# Substitutions in a minibinder against a cyanobacterial NAD(P)H-binding protein

The target was an NAD(P)H-binding protein from Cyanophyceae.

Target sequence: MNRESYIFVAGASRGVGREVVKCLRNQQINVKALLRTPDTQPELEGMGVQVVRGDALDIIAVEQAILGPEPISAVISTIGGLPKDGERADYLGNKNLIDAALKAGVEKFILVSSIGSGESVVALP

Starting binder sequence: NEEVLSGNGRRTKIGGLNVFIIRLTKKQRELLKKIADNEEAKESFFTLFALLIEIVLSEDSEEVMEAMMIFMELMEKLVEKEENQ

The two are predicted to dock like this:
Amino acid sequence: MNRESYIFVAGASRGVGREVVKCLRNQQINVKALLRTPDTQPELEGMGVQVVRGDALDIIAVEQAILGPEPISAVISTIGGLPKDGERADYLGNKNLIDAALKAGVEKFILVSSIGSGESVVALP
Amino acid sequence: NEEVLSGNGRRTKIGGLNVFIIRLTKKQRELLKKIADNEEAKESFFTLFALLIEIVLSEDSEEVMEAMMIFMELMEKLVEKEENQ
């Protein structure tokens, strides 16, 4: 039984990320989510999501969220919104998430991105 | 660089981290949300999200890649069906 491990989700407040969280919780899978703003926190907590407040652009916040006491079995990033919005922020946020996942010893990272947007982080050397 | 599969599914490895990349067009993202919001489309919802759950939970990289390929093929098929109607 995997009640002790968590799936960590970035981008959980809307779009694909919210649907991923909803689906995982419907299967009673533990979810820890990084939320930048409080707007959707009551909804996610109502589903049983463990919410950590922070901005993916803040490496310290990301590290604290991923390196917390809950073991993380996989990280899912759905940061990568509309093609024109925040392309540099999407790159930096995903880089911070990957770096923190590496530091935490996480073995699996799933990046959900738009074609032609936010994908530069996966071209890392 | 690691294995690159056809379509929009990719896998690469950064240190000890396996990175699986799912690339969705805007239409695919919108269709996924529509399916998730529409309870009457439950069979499509179940199939797509069961694959997504397998992608998330499987500890076998080959199973993850296979599920990703099936997921991406189904997304392409469903978008084509919507555009042709």

All structures and binding effects described here were computed, not measured.

## The binder's strand 3 and nearby helices

The first mutant changed L to K at position 5 and D to E at position 37. L5 had no stable target contact, and D37 lay near the like-charged target E19. Predicted affinity stood above that of the starting design, and the mutant became the reference. K5 made no stable contact, while E37 rested against target G15, so relief of charge repulsion was a plausible cause.

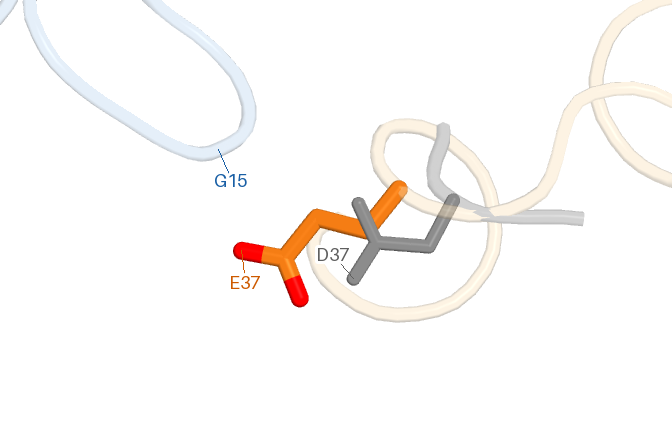
D to E at position 37 beside target G15, with the old side chain in gray (laid onto the new pose), the new one in orange and the target in blue. Dashes in these pictures mark polar contacts in a single prediction; the text follows the consensus of the predictions, so the two can differ.

V to F at position 19 was evaluated with L to H at position 24. V19 had touched target F109, and L24 had formed backbone hydrogen bonds with target S113 and I115. This binder was predicted to bind far more weakly than the reference. No reliable pose emerged, leaving the cause unclear.

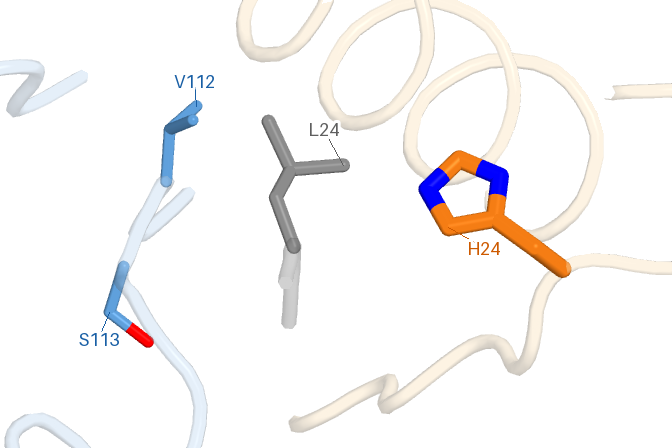
L to H at position 24, laid onto the reference pose near target V112 and S113.

The next mutant combined I to Y at position 22, V to H at position 56 and E to Q at position 59. I22 had packed against target V112, V56 against target I7 and I76, and E59 had grazed target M1. The variant was modelled to bind much worse. The pose shifted, with Y22 and H56 both meeting target I110, suggesting that the larger rings fitted poorly.

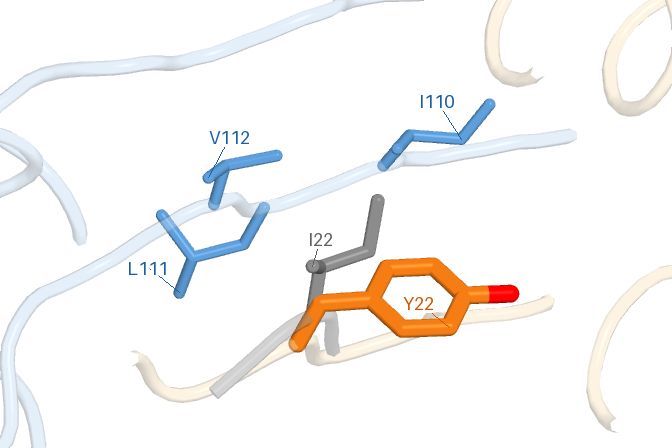
I to Y at position 22, with target I110, L111 and V112.

L to E at position 24 and E to D at position 39 altered the residue paired with target S113 and I115 and one that brushed target K22. Introduced into the reference, they produced a large predicted loss in binding. The binder could not be placed confidently; a charge beside the nonpolar target V112 may have been costly.

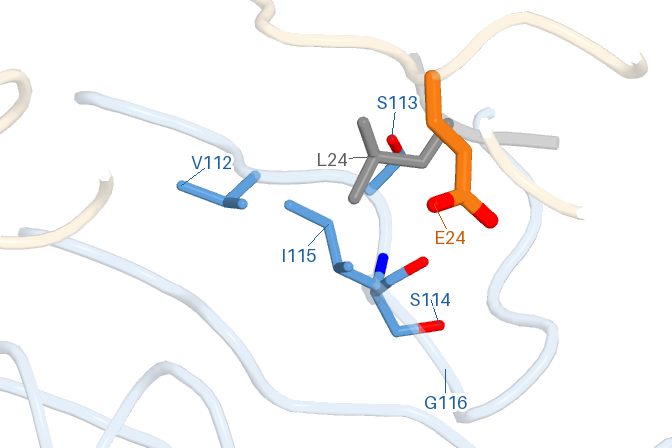
L to E at position 24, with target V112 through G116.

Another mutant carried R to I at position 23, L to W at position 24 and K to R at position 26. R23 had formed a salt bridge with target E119, L24 had paired with the target backbone, and K26 had no lasting contact. Predicted affinity decreased sharply. W24 kept the backbone bonds, but the salt bridge disappeared and the pose moved. Either lost charge or added bulk could have contributed.

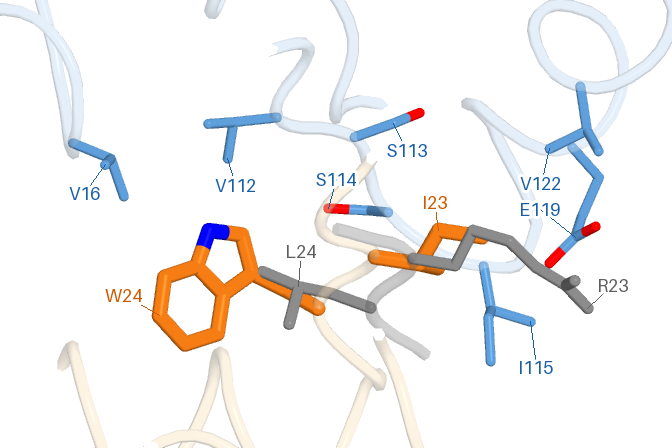
L to W at position 24 and R to I at position 23, with target V112, S114, I115 and E119.

## The binder's helices

K to E at position 26 accompanied I to L at position 55 and L to Q at position 57. K26 had no regular partner, I55 had touched target I110, and L57 had touched target I7, L24 and I29. The mutant was expected to bind far more weakly than the reference. Those packing contacts vanished and Q57 reached only target M1, so lost hydrophobic contact was a likely cause.

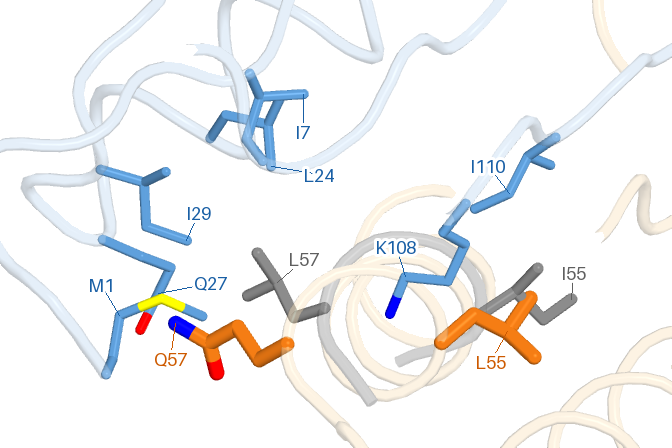
L to Q at position 57 and I to L at position 55, with target M1, I7, L24, I29 and I110.

K to A at position 26 was paired with K to F at position 33, where the lysine had skimmed target G15 and V16. Computed affinity stood far below that of the reference. F33 lay against target G15, while binder L57 lost target I7 and L24. The ring may have disturbed how the helices sat.

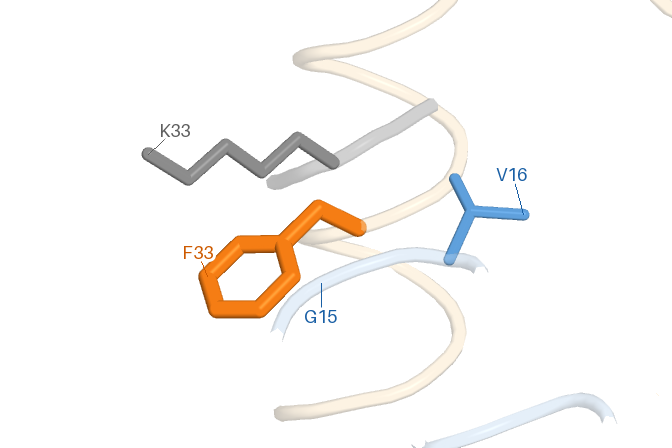
K to F at position 33, with target G15 and V16.

I to A at position 53, V to A at position 56 and L to T at position 57 were evaluated together. The old side chains had covered target I7, V20, C23, L24, I29 and I76. This binder was predicted to bind more strongly and became the reference. A53 touched target L24, A56 touched target I76, and T57 met target M1, I7 and I29. Binder L52 also gained target V20, suggesting that smaller side chains let helix 2 settle better.

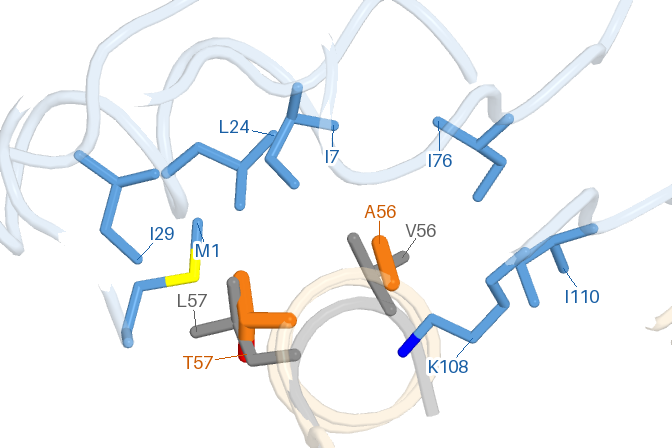
L to T at position 57 and V to A at position 56, with target M1, I7, I29 and I76.

G to K at position 16 came with A to I at position 56. G16 had lightly contacted target L102, V106 and E107, and A56 had rested on target I76. The variant was predicted to bind much worse. I56 additionally reached target I7 and L24, but binder A53 lost target L24, and binder L24 lost its backbone bond to target I115. Bulk at position 56 may have pushed other contacts apart, although K16 was not tested alone.

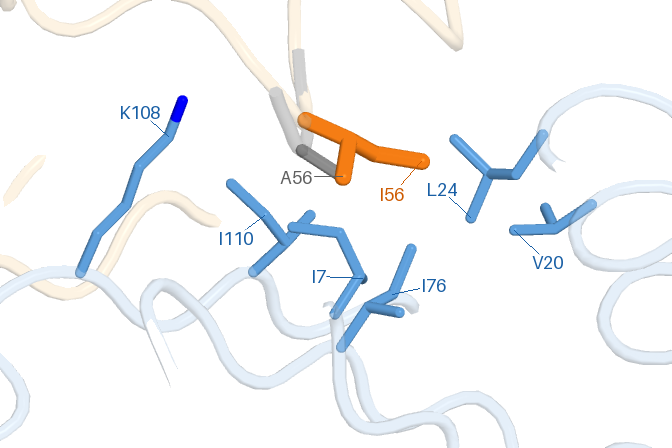
A to I at position 56, with target I7, L24, I76 and K108.

## Side chains along and around strand 3

F to Y at position 20, A to S at position 56 and E to Q at position 59 were combined. F20 had lain against target K108 and I110, A56 against target I76, and E59 had no persistent contact. They produced essentially no net change in predicted binding, and the reference was kept. Y20 and S56 lost some packing but retained their backbone hydrogen bonds, consistent with tolerance of an added hydroxyl at each site.

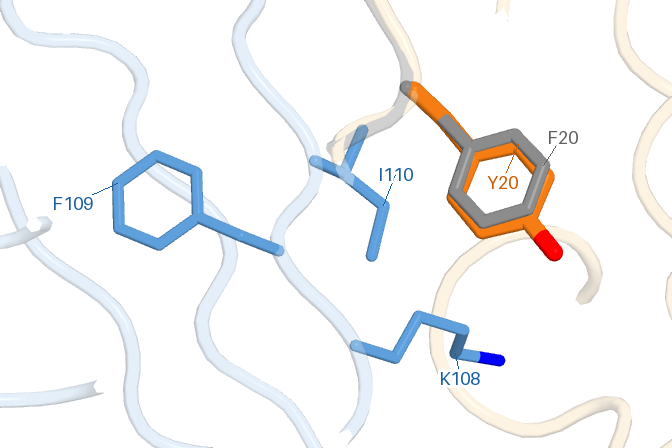
F to Y at position 20, with target K108, F109 and I110.

The next substitutions were I to N at position 21, F to L at position 49 and I to V at position 55. I21 had contacted target L111 and V122, F49 target V16 and E19, and I55 target I110. Modelled affinity decreased greatly. N21 hydrogen-bonded to target S113 but lost target V122, and L49 moved to target C23. The new bond apparently did not offset the lost packing.

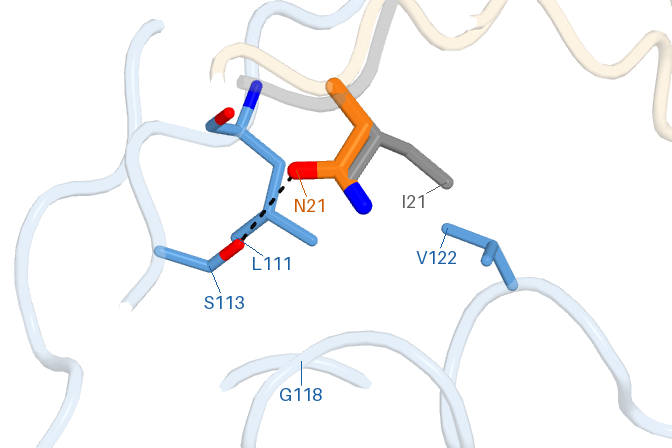
I to N at position 21, with target L111, S113 and V122.

F to E at position 20 and R to E at position 23 replaced the ring on target K108 and I110 and a salt-bridge partner of target E119. The mutant was expected to bind far more weakly. Strand pairing survived, but the salt bridge and the ring's packing on target K108 did not. E23 may also have repelled target E119.

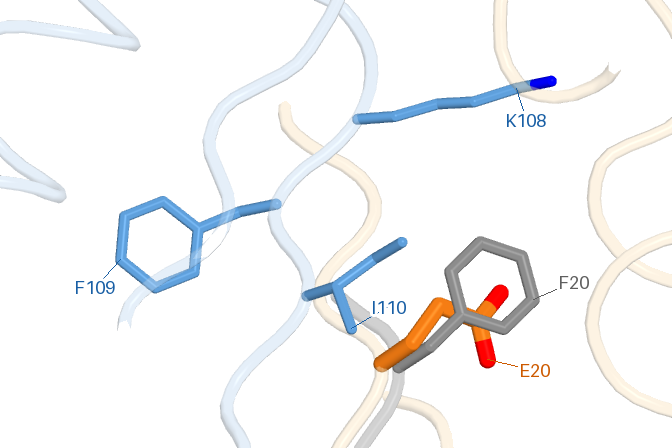
F to E at position 20, with target K108, F109 and I110.

K to E at position 26 was then joined by K to E at position 33. K26 had no fixed partner, and K33 had hydrogen-bonded to the backbone of target G81. Predicted affinity stood about level with that of the reference, which was retained. E33 bonded to the backbone of target V16, and binder E37 gained a salt bridge with target R14 as binder R23 lost its own with target E119. Gains and losses possibly cancelled.

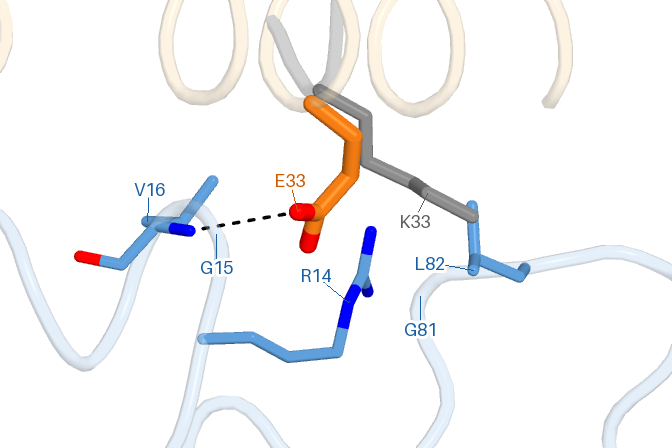
K to E at position 33, with target R14, V16 and G81.

F to Y at position 20 was evaluated with I to V at position 21, changing residues that had packed against target K108, I110, L111 and V122. This binder was computed to bind more weakly than the reference. Both positions kept their partners, so the contacts offered no clear explanation. Because Y20 had been tolerated earlier, the shorter V21 was the likelier cause.

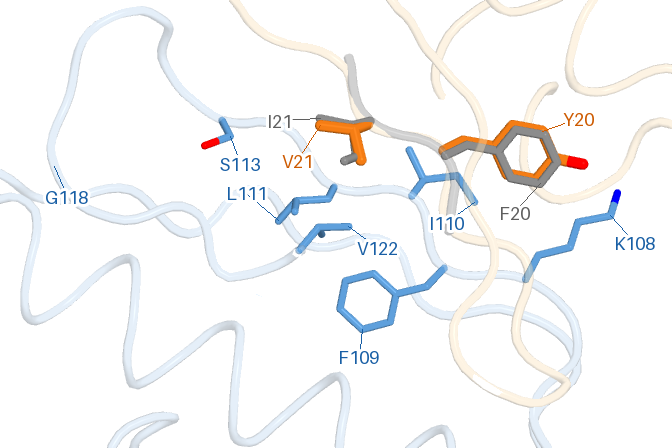
F to Y at position 20 and I to V at position 21, with target K108, I110, L111 and V122.

A further mutant changed R to Y at position 10, L to W at position 17 and F to H at position 49. R10 had formed a salt bridge with target E119, L17 had nestled among target A101, L102 and V106 through F109, and F49 had touched target V16 and E19. The variant was predicted to bind much worse. It gave no dependable pose, though tryptophan may have been too large for the leucine's site.

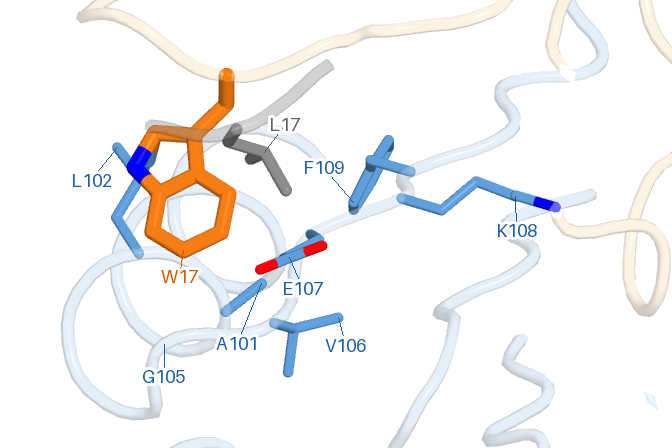
L to W at position 17, with target A101, L102, V106 and F109.

F to L at position 20, K to F at position 42 and I to Q at position 55 were introduced together. F20 and I55 had shared target K108 and I110, and K42 had formed a salt bridge with target E19. The substitutions produced a large loss in modelled binding. The pose was uncertain, but removing both hydrophobic cover and a charge pair was a plausible cause.

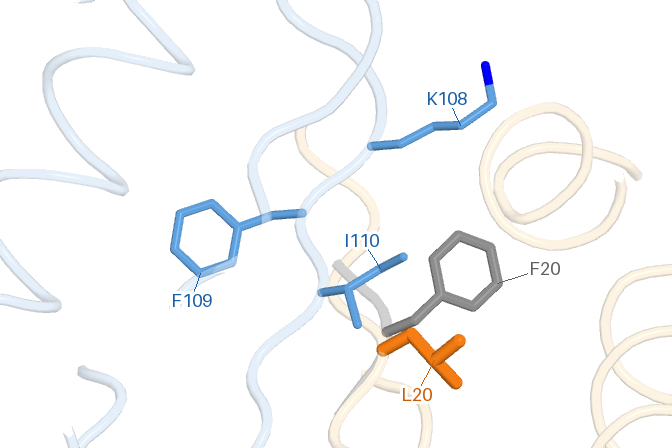
F to L at position 20, with target K108, F109 and I110.

## The whole interface

The best design carried L to K at position 5, D to E at position 37, I to A at position 53, V to A at position 56 and L to T at position 57. It was predicted to bind far better than the starting design, through a confidently modelled interface.

Final binder sequence: NEEVKSGNGRRTKIGGLNVFIIRLTKKQRELLKKIAENEEAKESFFTLFALLAEIATSEDSEEVMEAMMIFMELMEKLVEKEENQ

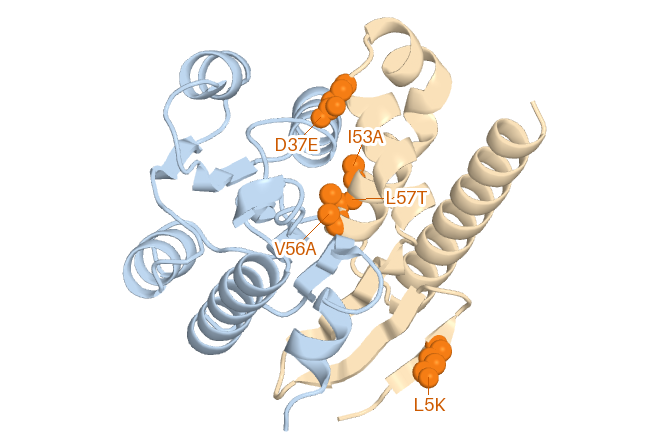
The final complex, with the target in pale blue, the binder in pale orange and side chains that differ from the start as orange spheres.

The predictions favored a binder strand whose positions 18, 20, 22 and 24 paired with the target backbone from E107 to I115. Its preferred side chains were leucine at 17 and 24, an aromatic ring at 20 and isoleucine at 21 and 22. On helix 2, they favored F49 and I55 together with small residues at 53, 56 and 57. Binder R10 and R23 complemented target E119, and binder K42 complemented target E19.

The predictions argued against bulk at binder position 56, large rings at 17, 19, 22 or 33, aromatic or acidic residues at 24, acids at 20 and 23, and amide side chains at 21, 55 or 57. Because every mutant combined substitutions, these preferences at individual positions remained inferences.